Student: The target is a STAS/SEC14 domain-containing protein from Erythrobacteraceae.

Target sequence: MAITDRIVSARLNEEHGELHYRCGGLWDEHSIDELFDCLNRASEPLVRARKPIYALGDFTTAMPQVRATAEKIGAHLRNAKEFGLERMAIYGAPILMRMQYKRFAPDVNVEFFDTKGQALNWLREGR

Starting binder: MPRRMTESELIAALIAELEEMLDEILDELADDDFDDDSPETIRFIYALMDYIRYLRRRFRRSR

Predicted complex (target, then binder):
């Protein structure tokens, strides 16, 4: 599997009201819509119920994106915040992915962790 | 004319974006208003330079 191979999967953890997703690879500004559609479909029950969304992202195969794609990701995150995204915990992200992500989504409550367990502990704090 | 980019075009565009990010960070370090010239920022700069070199080497072998 090449590092640029696109992957996305998402599911709703109904017990905790959490969107658990994984993404990776190199996207262009057209193909990134597939990633957004995947996340939007999985989170739809929470959006319809007007419940807060707590997201857990597996970024172990993620990589930095071209500018147009990064800008679209930032716009999608700002829109998700308007529809109830409360926190996003990301684990396994390479350092450059973390740096790029923060530059394009500064107003989203996102934290980065080495492990899934650390990410889940933070994501569930004070709930 | 919107069309899908080839992998080669995407990699070239990614390298260009990372080079611009490097330039921006270096300009920020030269600016007295920048408030994060920590060792962590320096590590990001080195990681960025290494990744650009990696991409140039890794994808030079593809057509």
């Amino acid at each position: 599997m090449a590092i640029t191979d696109r992957i996305v999967s998402a599911r709703l953890n109904e017990e905790h009201g959490e969107l658990h997703y994984r993404c990776g690879g190199l996207w262009d500004e057209h193909s990134i819509d597939e990633l957004f559609d995947c996340l939007n479909r999985a989170s739809e029950p929470l959006v319809r119920a007007r419940k807060p969304i707590y997201a857990l992202g597996d970024f172990t195969t993620a990589m930095p994106q071209v500018r147009a794609t990064a800008e679209k990701i930032g716009a999608h995150l700002r829109n998700a915040k308007e529809f109830g995204l409360e926190r996003m915990a990301i684990y396994g992200a390479p350092i450059l992915m973390r740096m790029q992500y923060k530059r394009f989504a500064p107003d989203v409550n996102v934290e980065f962790f080495d492990t899934k367990g650390q990410a889940l502990n933070w994501l569930r704090e004070g709930r | 004319m919107p069309r899908r980019m080839t992998e080669s075009e995407l990699i070239a565009a990614l390298i260009a974006e990372l080079e611009e990010m490097l330039d921006e960070i270096l300009d920020e370090l030269a600016d007295d208003d920048f408030d994060d010239d920590s060792p962590e920022t320096i590590r990001f700069i080195y990681a960025l330079m290494d990744y650009i070199r990696y991409l140039r080497r890794r994808f030079r072998r593809s057509r």

Tutor: All the structures are predictions, and each binding outcome comes from scoring their interfaces, so nothing here is measured.

Student: The first trial makes L10Y and E17V in the binder. What do the original residues touch, and what happens?

Tutor: Leu10 rests against the target's Leu26 and Asp28, and Glu17 forms a salt bridge with its Arg67. The pair is predicted to diminish binding greatly. No reliable bound arrangement emerges, so crowding by tyrosine and loss of the charge pair are only possible causes. The starting design stays.

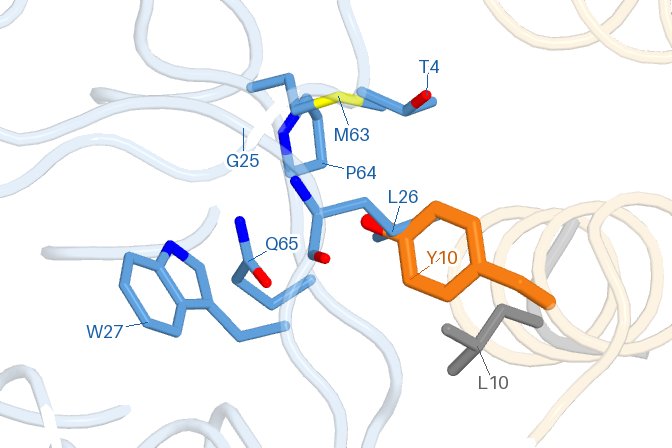
L10Y is overlaid on the earlier pose near target Leu26 and Trp27, with the old side chain gray, the new one orange and target residues blue. These views use one predicted model apiece and draw its polar contacts as dashes; some don't hold up in repeat predictions, and the text doesn't count them.

Student: What about A13D with L18A?

Tutor: Ala13 lies against target Val66, and Leu18 against target Pro64. Predicted affinity decreases sharply, and the binder cannot be placed with confidence. Putting a charge beside valine while trimming a hydrophobic side chain plausibly spoils nonpolar packing.

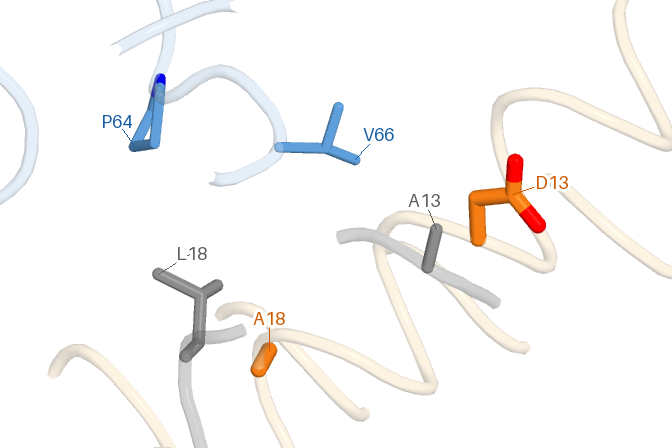
A13D and L18A are shown with target Pro64 and Val66.

Student: And E17Q with Y51I?

Tutor: Glu17 pairs with target Arg67, while Tyr51, on the binder's second helix, covers target Pro64 and Leu96. This variant is inferior by the score. Gln17 trades the salt bridge for hydrogen bonds to the target backbone at Gln65 and Arg67, and Ile51 only grazes Leu96. Isoleucine may lack the ring's reach, though either change could be responsible.

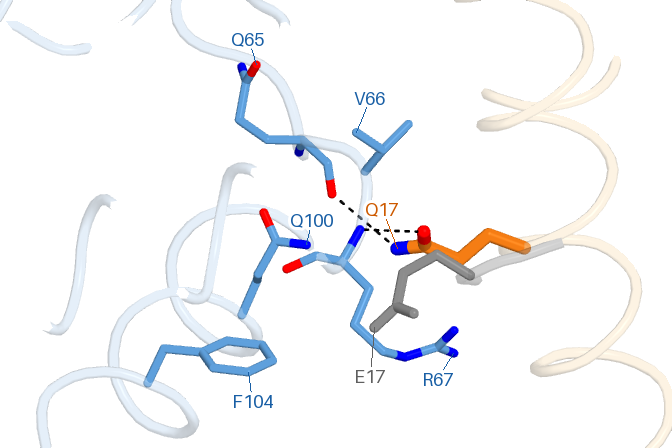
E17Q is shown near target Gln65, Val66 and Arg67.

Student: How do the loop changes P2S and D33P fare?

Tutor: Pro2 just brushes target His30, and Asp33 has no lasting target contact. Together the changes are predicted to boost binding, and both enter the best design so far. Ser2 makes a backbone hydrogen bond to His30, although binder Glu28 loses its salt bridge to target Arg103. The new bond may help, or proline may stiffen its loop.

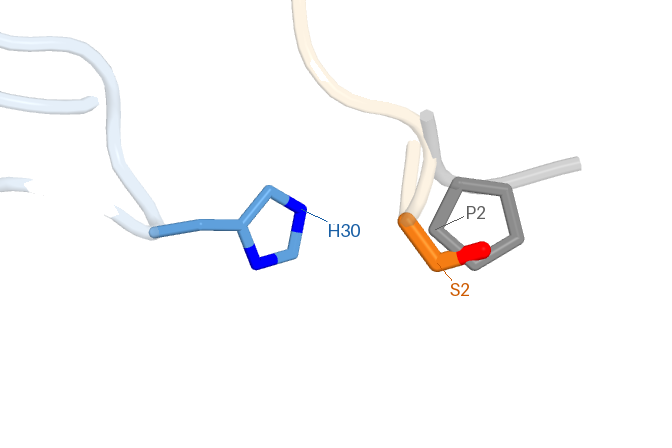
P2S is shown beside target His30.

Student: Building on that, what do M21W and F44Q do?

Tutor: Met21 sits against the target's helical residues Met99, Gln100 and Arg103, and Phe44 against its Ile95 and Met99. The pair is predicted to stabilize the complex, so both changes are kept. Trp21 meets the same residues as methionine, while Gln44 retains only Met99. The broad indole ring may cover that surface more fully, but its contribution is not isolated.

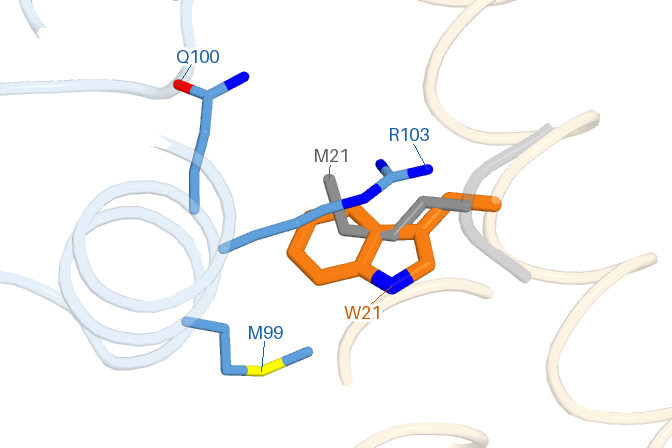
M21W is shown with target Met99, Gln100 and Arg103.

Student: Next come L14F and L48I.

Tutor: Leu14 nestles against the target's loop at Pro64 and Gln65, and Leu48 against its Leu96 and Met99. The result is far inferior by the score, with no dependable pose to inspect. Both replacements are hydrophobic, which suggests that shape matters at one or both positions.

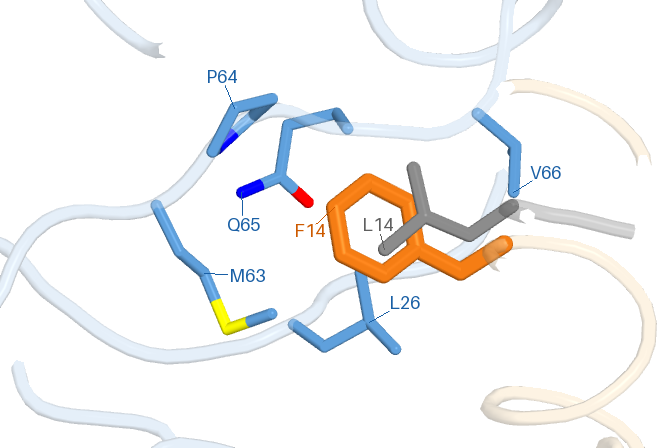
L14F is shown near target Leu26, Pro64 and Gln65.

Student: What if the same positions get L14I and L48Y?

Tutor: Starting from the same leucine contacts, predicted affinity decreases steeply. Ile14 adds target Val66 and Tyr48 keeps leucine's partners, but binder Trp21 loses target Met99, and binder Glu17 loses a salt bridge it has by now formed with target Arg103. Different branching or extra bulk may unsettle neighboring side chains.

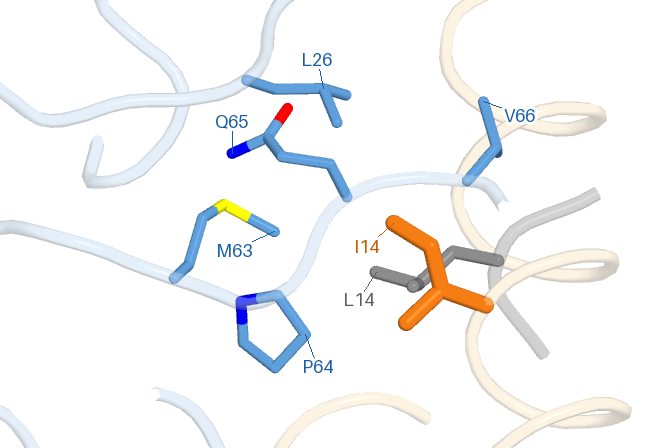
L14I is shown with target Pro64, Gln65 and Val66.

Student: How about L10K with L18E?

Tutor: In the best design so far, Leu10 contacts target Leu26, Trp27 and Asp28, while Leu18 only skims target Pro64. These changes are predicted to destabilize the complex severely, leaving the binder's placement uncertain. The cost of burying charged groups may outweigh any attraction between lysine and Asp28.

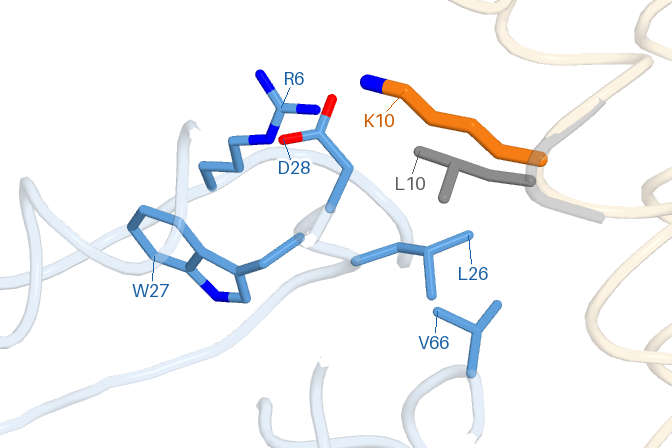
L10K is overlaid on the earlier pose near target Leu26, Trp27 and Asp28.

Student: And L10F with F59E?

Tutor: Leu10 occupies that same patch, and Phe59, in a binder loop, leans on target Ile3 and Thr4. Predicted affinity is essentially unchanged, and neither change is kept. The binder shifts, with Phe10 meeting target Met1, Ile3, Asp28 and Val66, while Glu59 finds no regular partner. The new packing may offset what is lost.

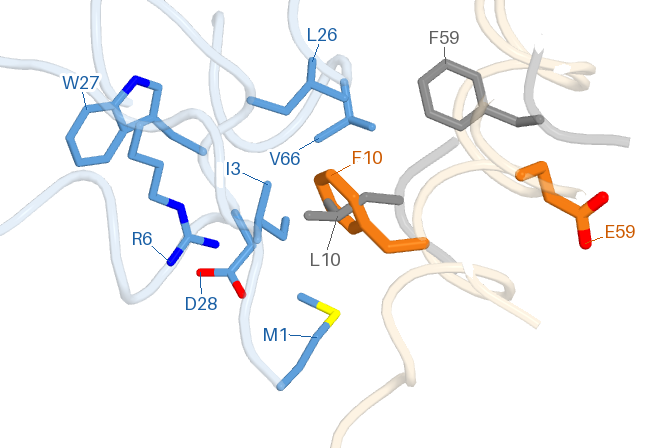
L10F and F59E are shown with target Met1, Ile3, Asp28 and Val66.

Student: What happens with L10V and R58K?

Tutor: Leu10 spans target Leu26 through Asp28, whereas Arg58 hardly reaches target Ala2. The pair is predicted to diminish binding substantially. Val10 holds only Leu26, Lys58 makes no stable contact, and binder Met5 loses a backbone hydrogen bond to Asp28. Valine is probably too short to fill this patch.

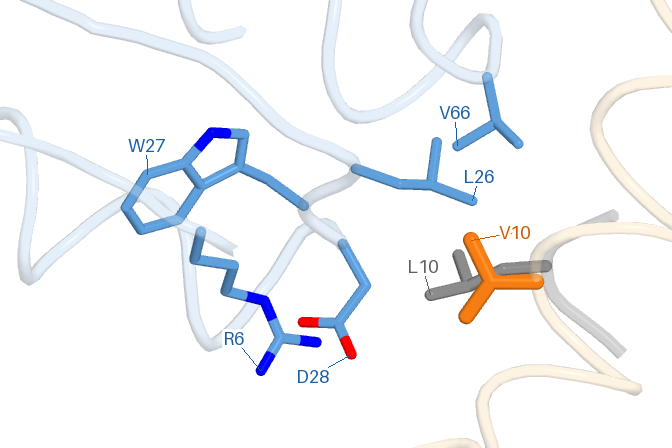
L10V is shown beside target Leu26, Trp27 and Asp28.

Student: The next trial combines E7L and Y51H.

Tutor: Glu7 hydrogen-bonds to target Thr4, and Tyr51 lies over target Pro64 and Leu96. Predicted affinity decreases. Leu7 touches Thr4, but its side chain cannot hydrogen-bond; His51 keeps tyrosine's partners with a smaller, more polar ring. Either difference could matter, as could the loss of binder Glu17's bridge to target Arg103.

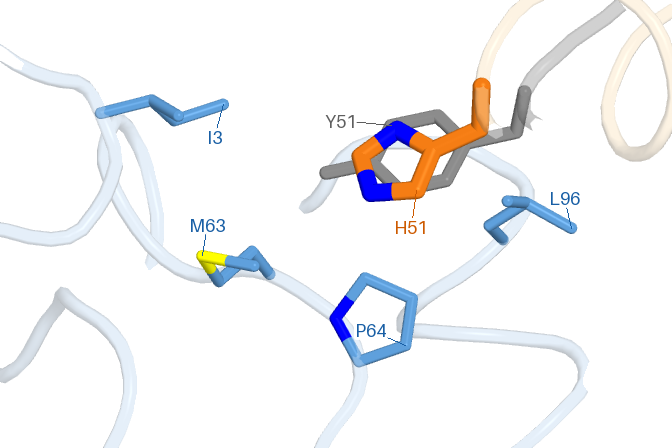
Y51H is shown with target Pro64 and Leu96.

Student: What does L10F do alongside R4H?

Tutor: Arg4 makes glancing contact with target Asp28, at the patch Leu10 covers. This combination is far inferior by the score. His4 has no persistent partner, and Phe10 meets target Leu26, Asp28 and Val66. Binder Met5 and Glu7 lose their hydrogen bonds, but they also do in the earlier L10F trial, so those losses don't explain the different outcomes.

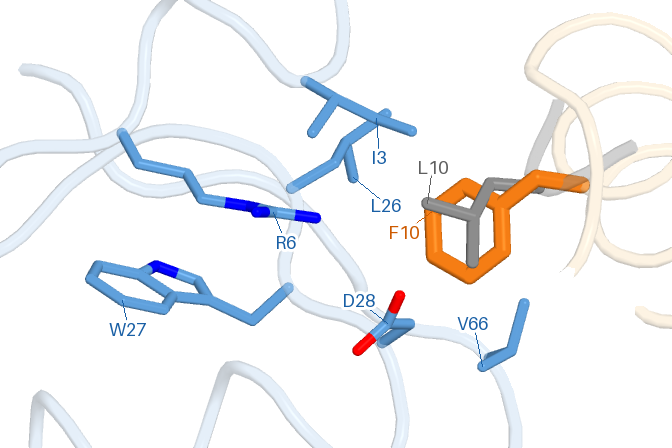
L10F is shown near target Leu26, Asp28 and Val66.

Student: How do L14M and R43L compare with the best design so far?

Tutor: Leu14 sits on target Pro64 and Gln65, and Arg43 lightly touches target Ile95. The changes are predicted to destabilize the complex markedly. Met14 adds target Leu26 and Val66, and Leu43 presses against target Ile95 and Met99. However, binder Leu48 loses Met99, Glu7 its hydrogen bond, and Glu17 its bridge to target Arg103. The added packing seems to displace more useful interactions.

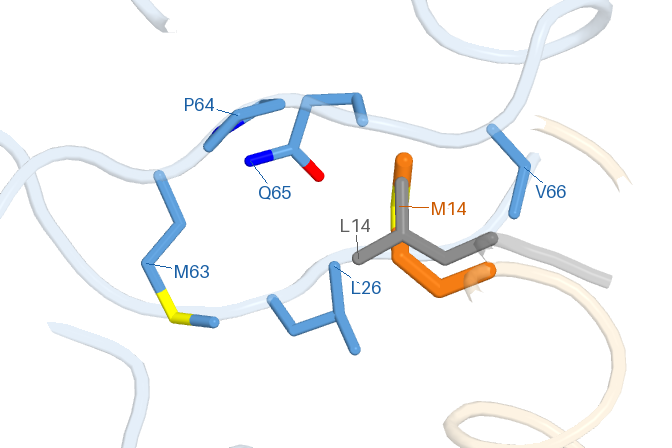
L14M is shown with target Leu26, Pro64, Gln65 and Val66.

Student: And R4A with E17Q?

Tutor: Arg4 grazes target Asp28, while Glu17 bridges to target Arg67 and Arg103. The variant is about level by the score and is not adopted. Ala4 makes only faint contacts, and Gln17 again hydrogen-bonds to the target backbone at Gln65 and Arg67, perhaps compensating for the salt bridges. This hints that Y51I is the costlier change in the earlier E17Q trial, though the backgrounds differ.

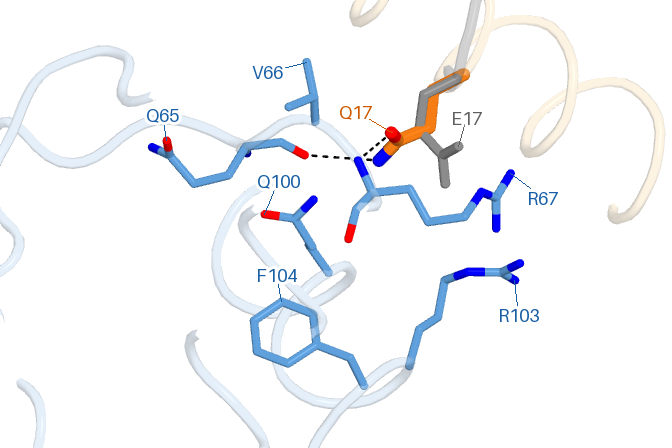
E17Q is shown among target Gln65, Val66, Arg67 and Arg103.

Student: What about A13V and A16S, both on the first helix?

Tutor: Ala13 now scarcely reaches target Val66, and Ala16 has no consistent target contact. Predicted affinity increases, and both changes are carried forward. Val13 settles against Val66, as does binder Glu17, which also gains a hydrogen bond to the backbone of target Arg67. Ser16 remains without a partner, so valine filling a small hydrophobic gap is the likelier explanation, though it is not tested alone.

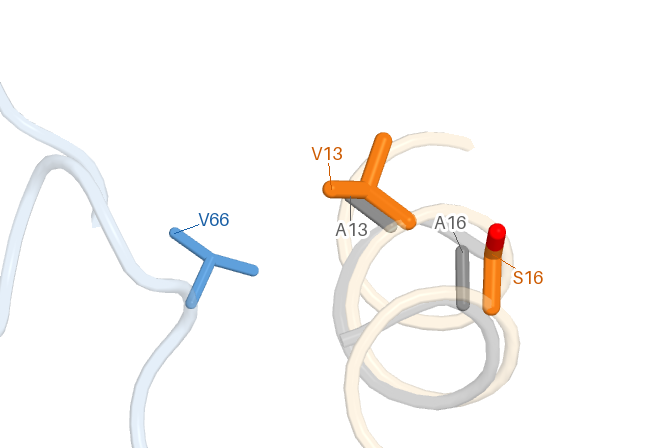
A13V and A16S are shown with target Val66.

Student: From there, what do E7L and L48F do?

Tutor: Glu7 both touches and hydrogen-bonds to target Thr4, and Leu48 contacts target Leu96 and Met99. The pair is predicted to diminish binding. Leu7 keeps only the packing, and the pose shifts as Phe48 meets target Met63, Pro64 and Leu96. Both Phe48 and binder Gln44 are off Met99, so the larger ring may pull the second helix out of position.

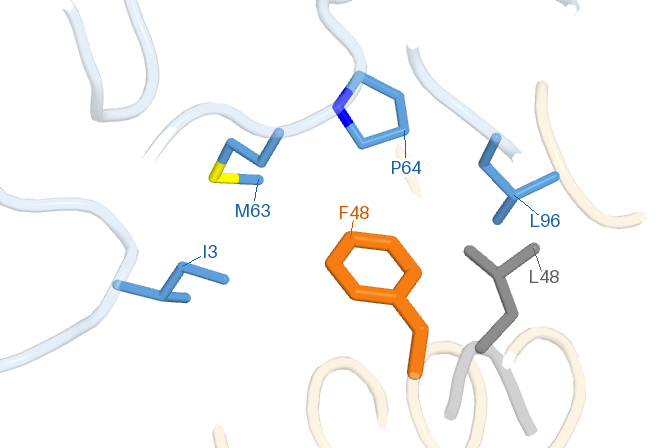
L48F is shown near target Met63, Pro64 and Leu96, with the old binder overlaid on the new pose.

Student: How does R43E with Y51F turn out?

Tutor: Arg43 now rests on target Ile95, and Tyr51 on target Pro64 and Leu96. Predicted affinity hardly moves, so the best design so far stands. Glu43 still touches Ile95, and Phe51 keeps tyrosine's partners while adding target Met63. The ring appears to matter more than its hydroxyl.

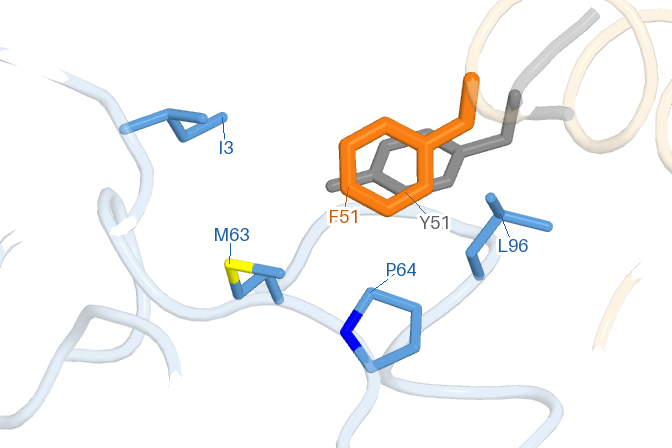
Y51F is shown beside target Met63, Pro64 and Leu96.

Student: And W21M with F59Y?

Tutor: Trp21 now spreads across target Leu96, Met99, Gln100 and Arg103, and Phe59 contacts target Ile3 and Thr4. The variant is inferior by the score. Met21 retains only Arg103, and Tyr59 has no steady hold on the target. That fits a preference for a broad side chain at position 21, although the lost loop contact may also contribute.

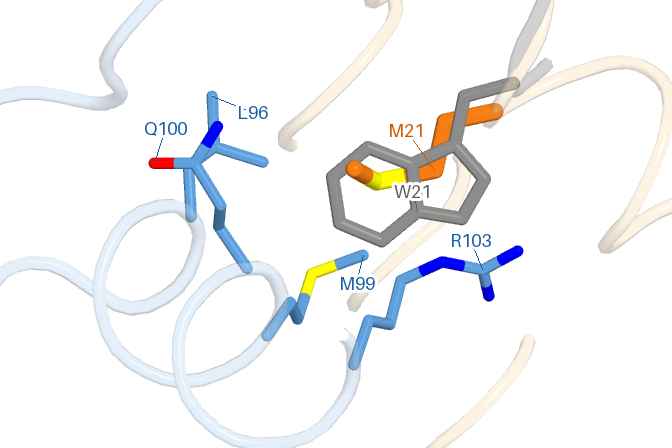
W21M is shown with target Leu96, Met99, Gln100 and Arg103.

Student: Which design is best overall?

Tutor: The one carrying P2S, A13V, A16S, M21W, D33P and F44Q. It is far superior to the start by the score, and its interface is predicted with confidence.

Final sequence: MSRRMTESELIAVLISELEEWLDEILDELADDPFDDDSPETIRQIYALMDYIRYLRRRFRRSR

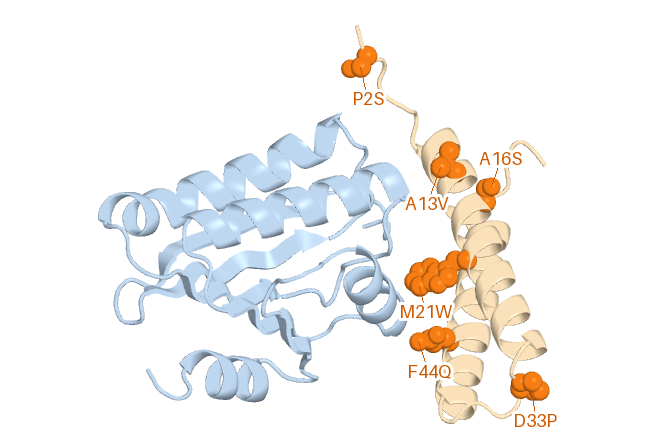
The final complex has the target in pale blue, the binder in pale orange and side chains that differ from the start as orange spheres.

Student: So what does this target want from a binder?

Tutor: The changes come in pairs, so preferences at single positions are inferences. The predictions favor a closely fitted hydrophobic face on the binder's first helix, with Leu10, Val13 and Leu14 against the target's loops around Leu26, Pro64 and Val66. They also favor a broad Trp21 and leucines at 18 and 48 around the target's Leu96 and Met99, with tyrosine or phenylalanine at 51 reaching its Pro64. Around that core, binder Glu17, Glu20 and Glu24 meet target Arg67 or Arg103, binder Glu7 hydrogen-bonds to target Thr4, and binder Phe59 covers target Ile3. Glutamine at 17 and phenylalanine at 10 are tolerated only in some combinations.

The predictions disfavor variants that put charge at binder positions 10, 13 or 18, shrink 10, 18, 21 or the ring at 51, place leucine at 7, or replace Leu14 or Leu48, even with other hydrophobic residues. Extra contact seems worthwhile only when the rest of the interface stays well seated.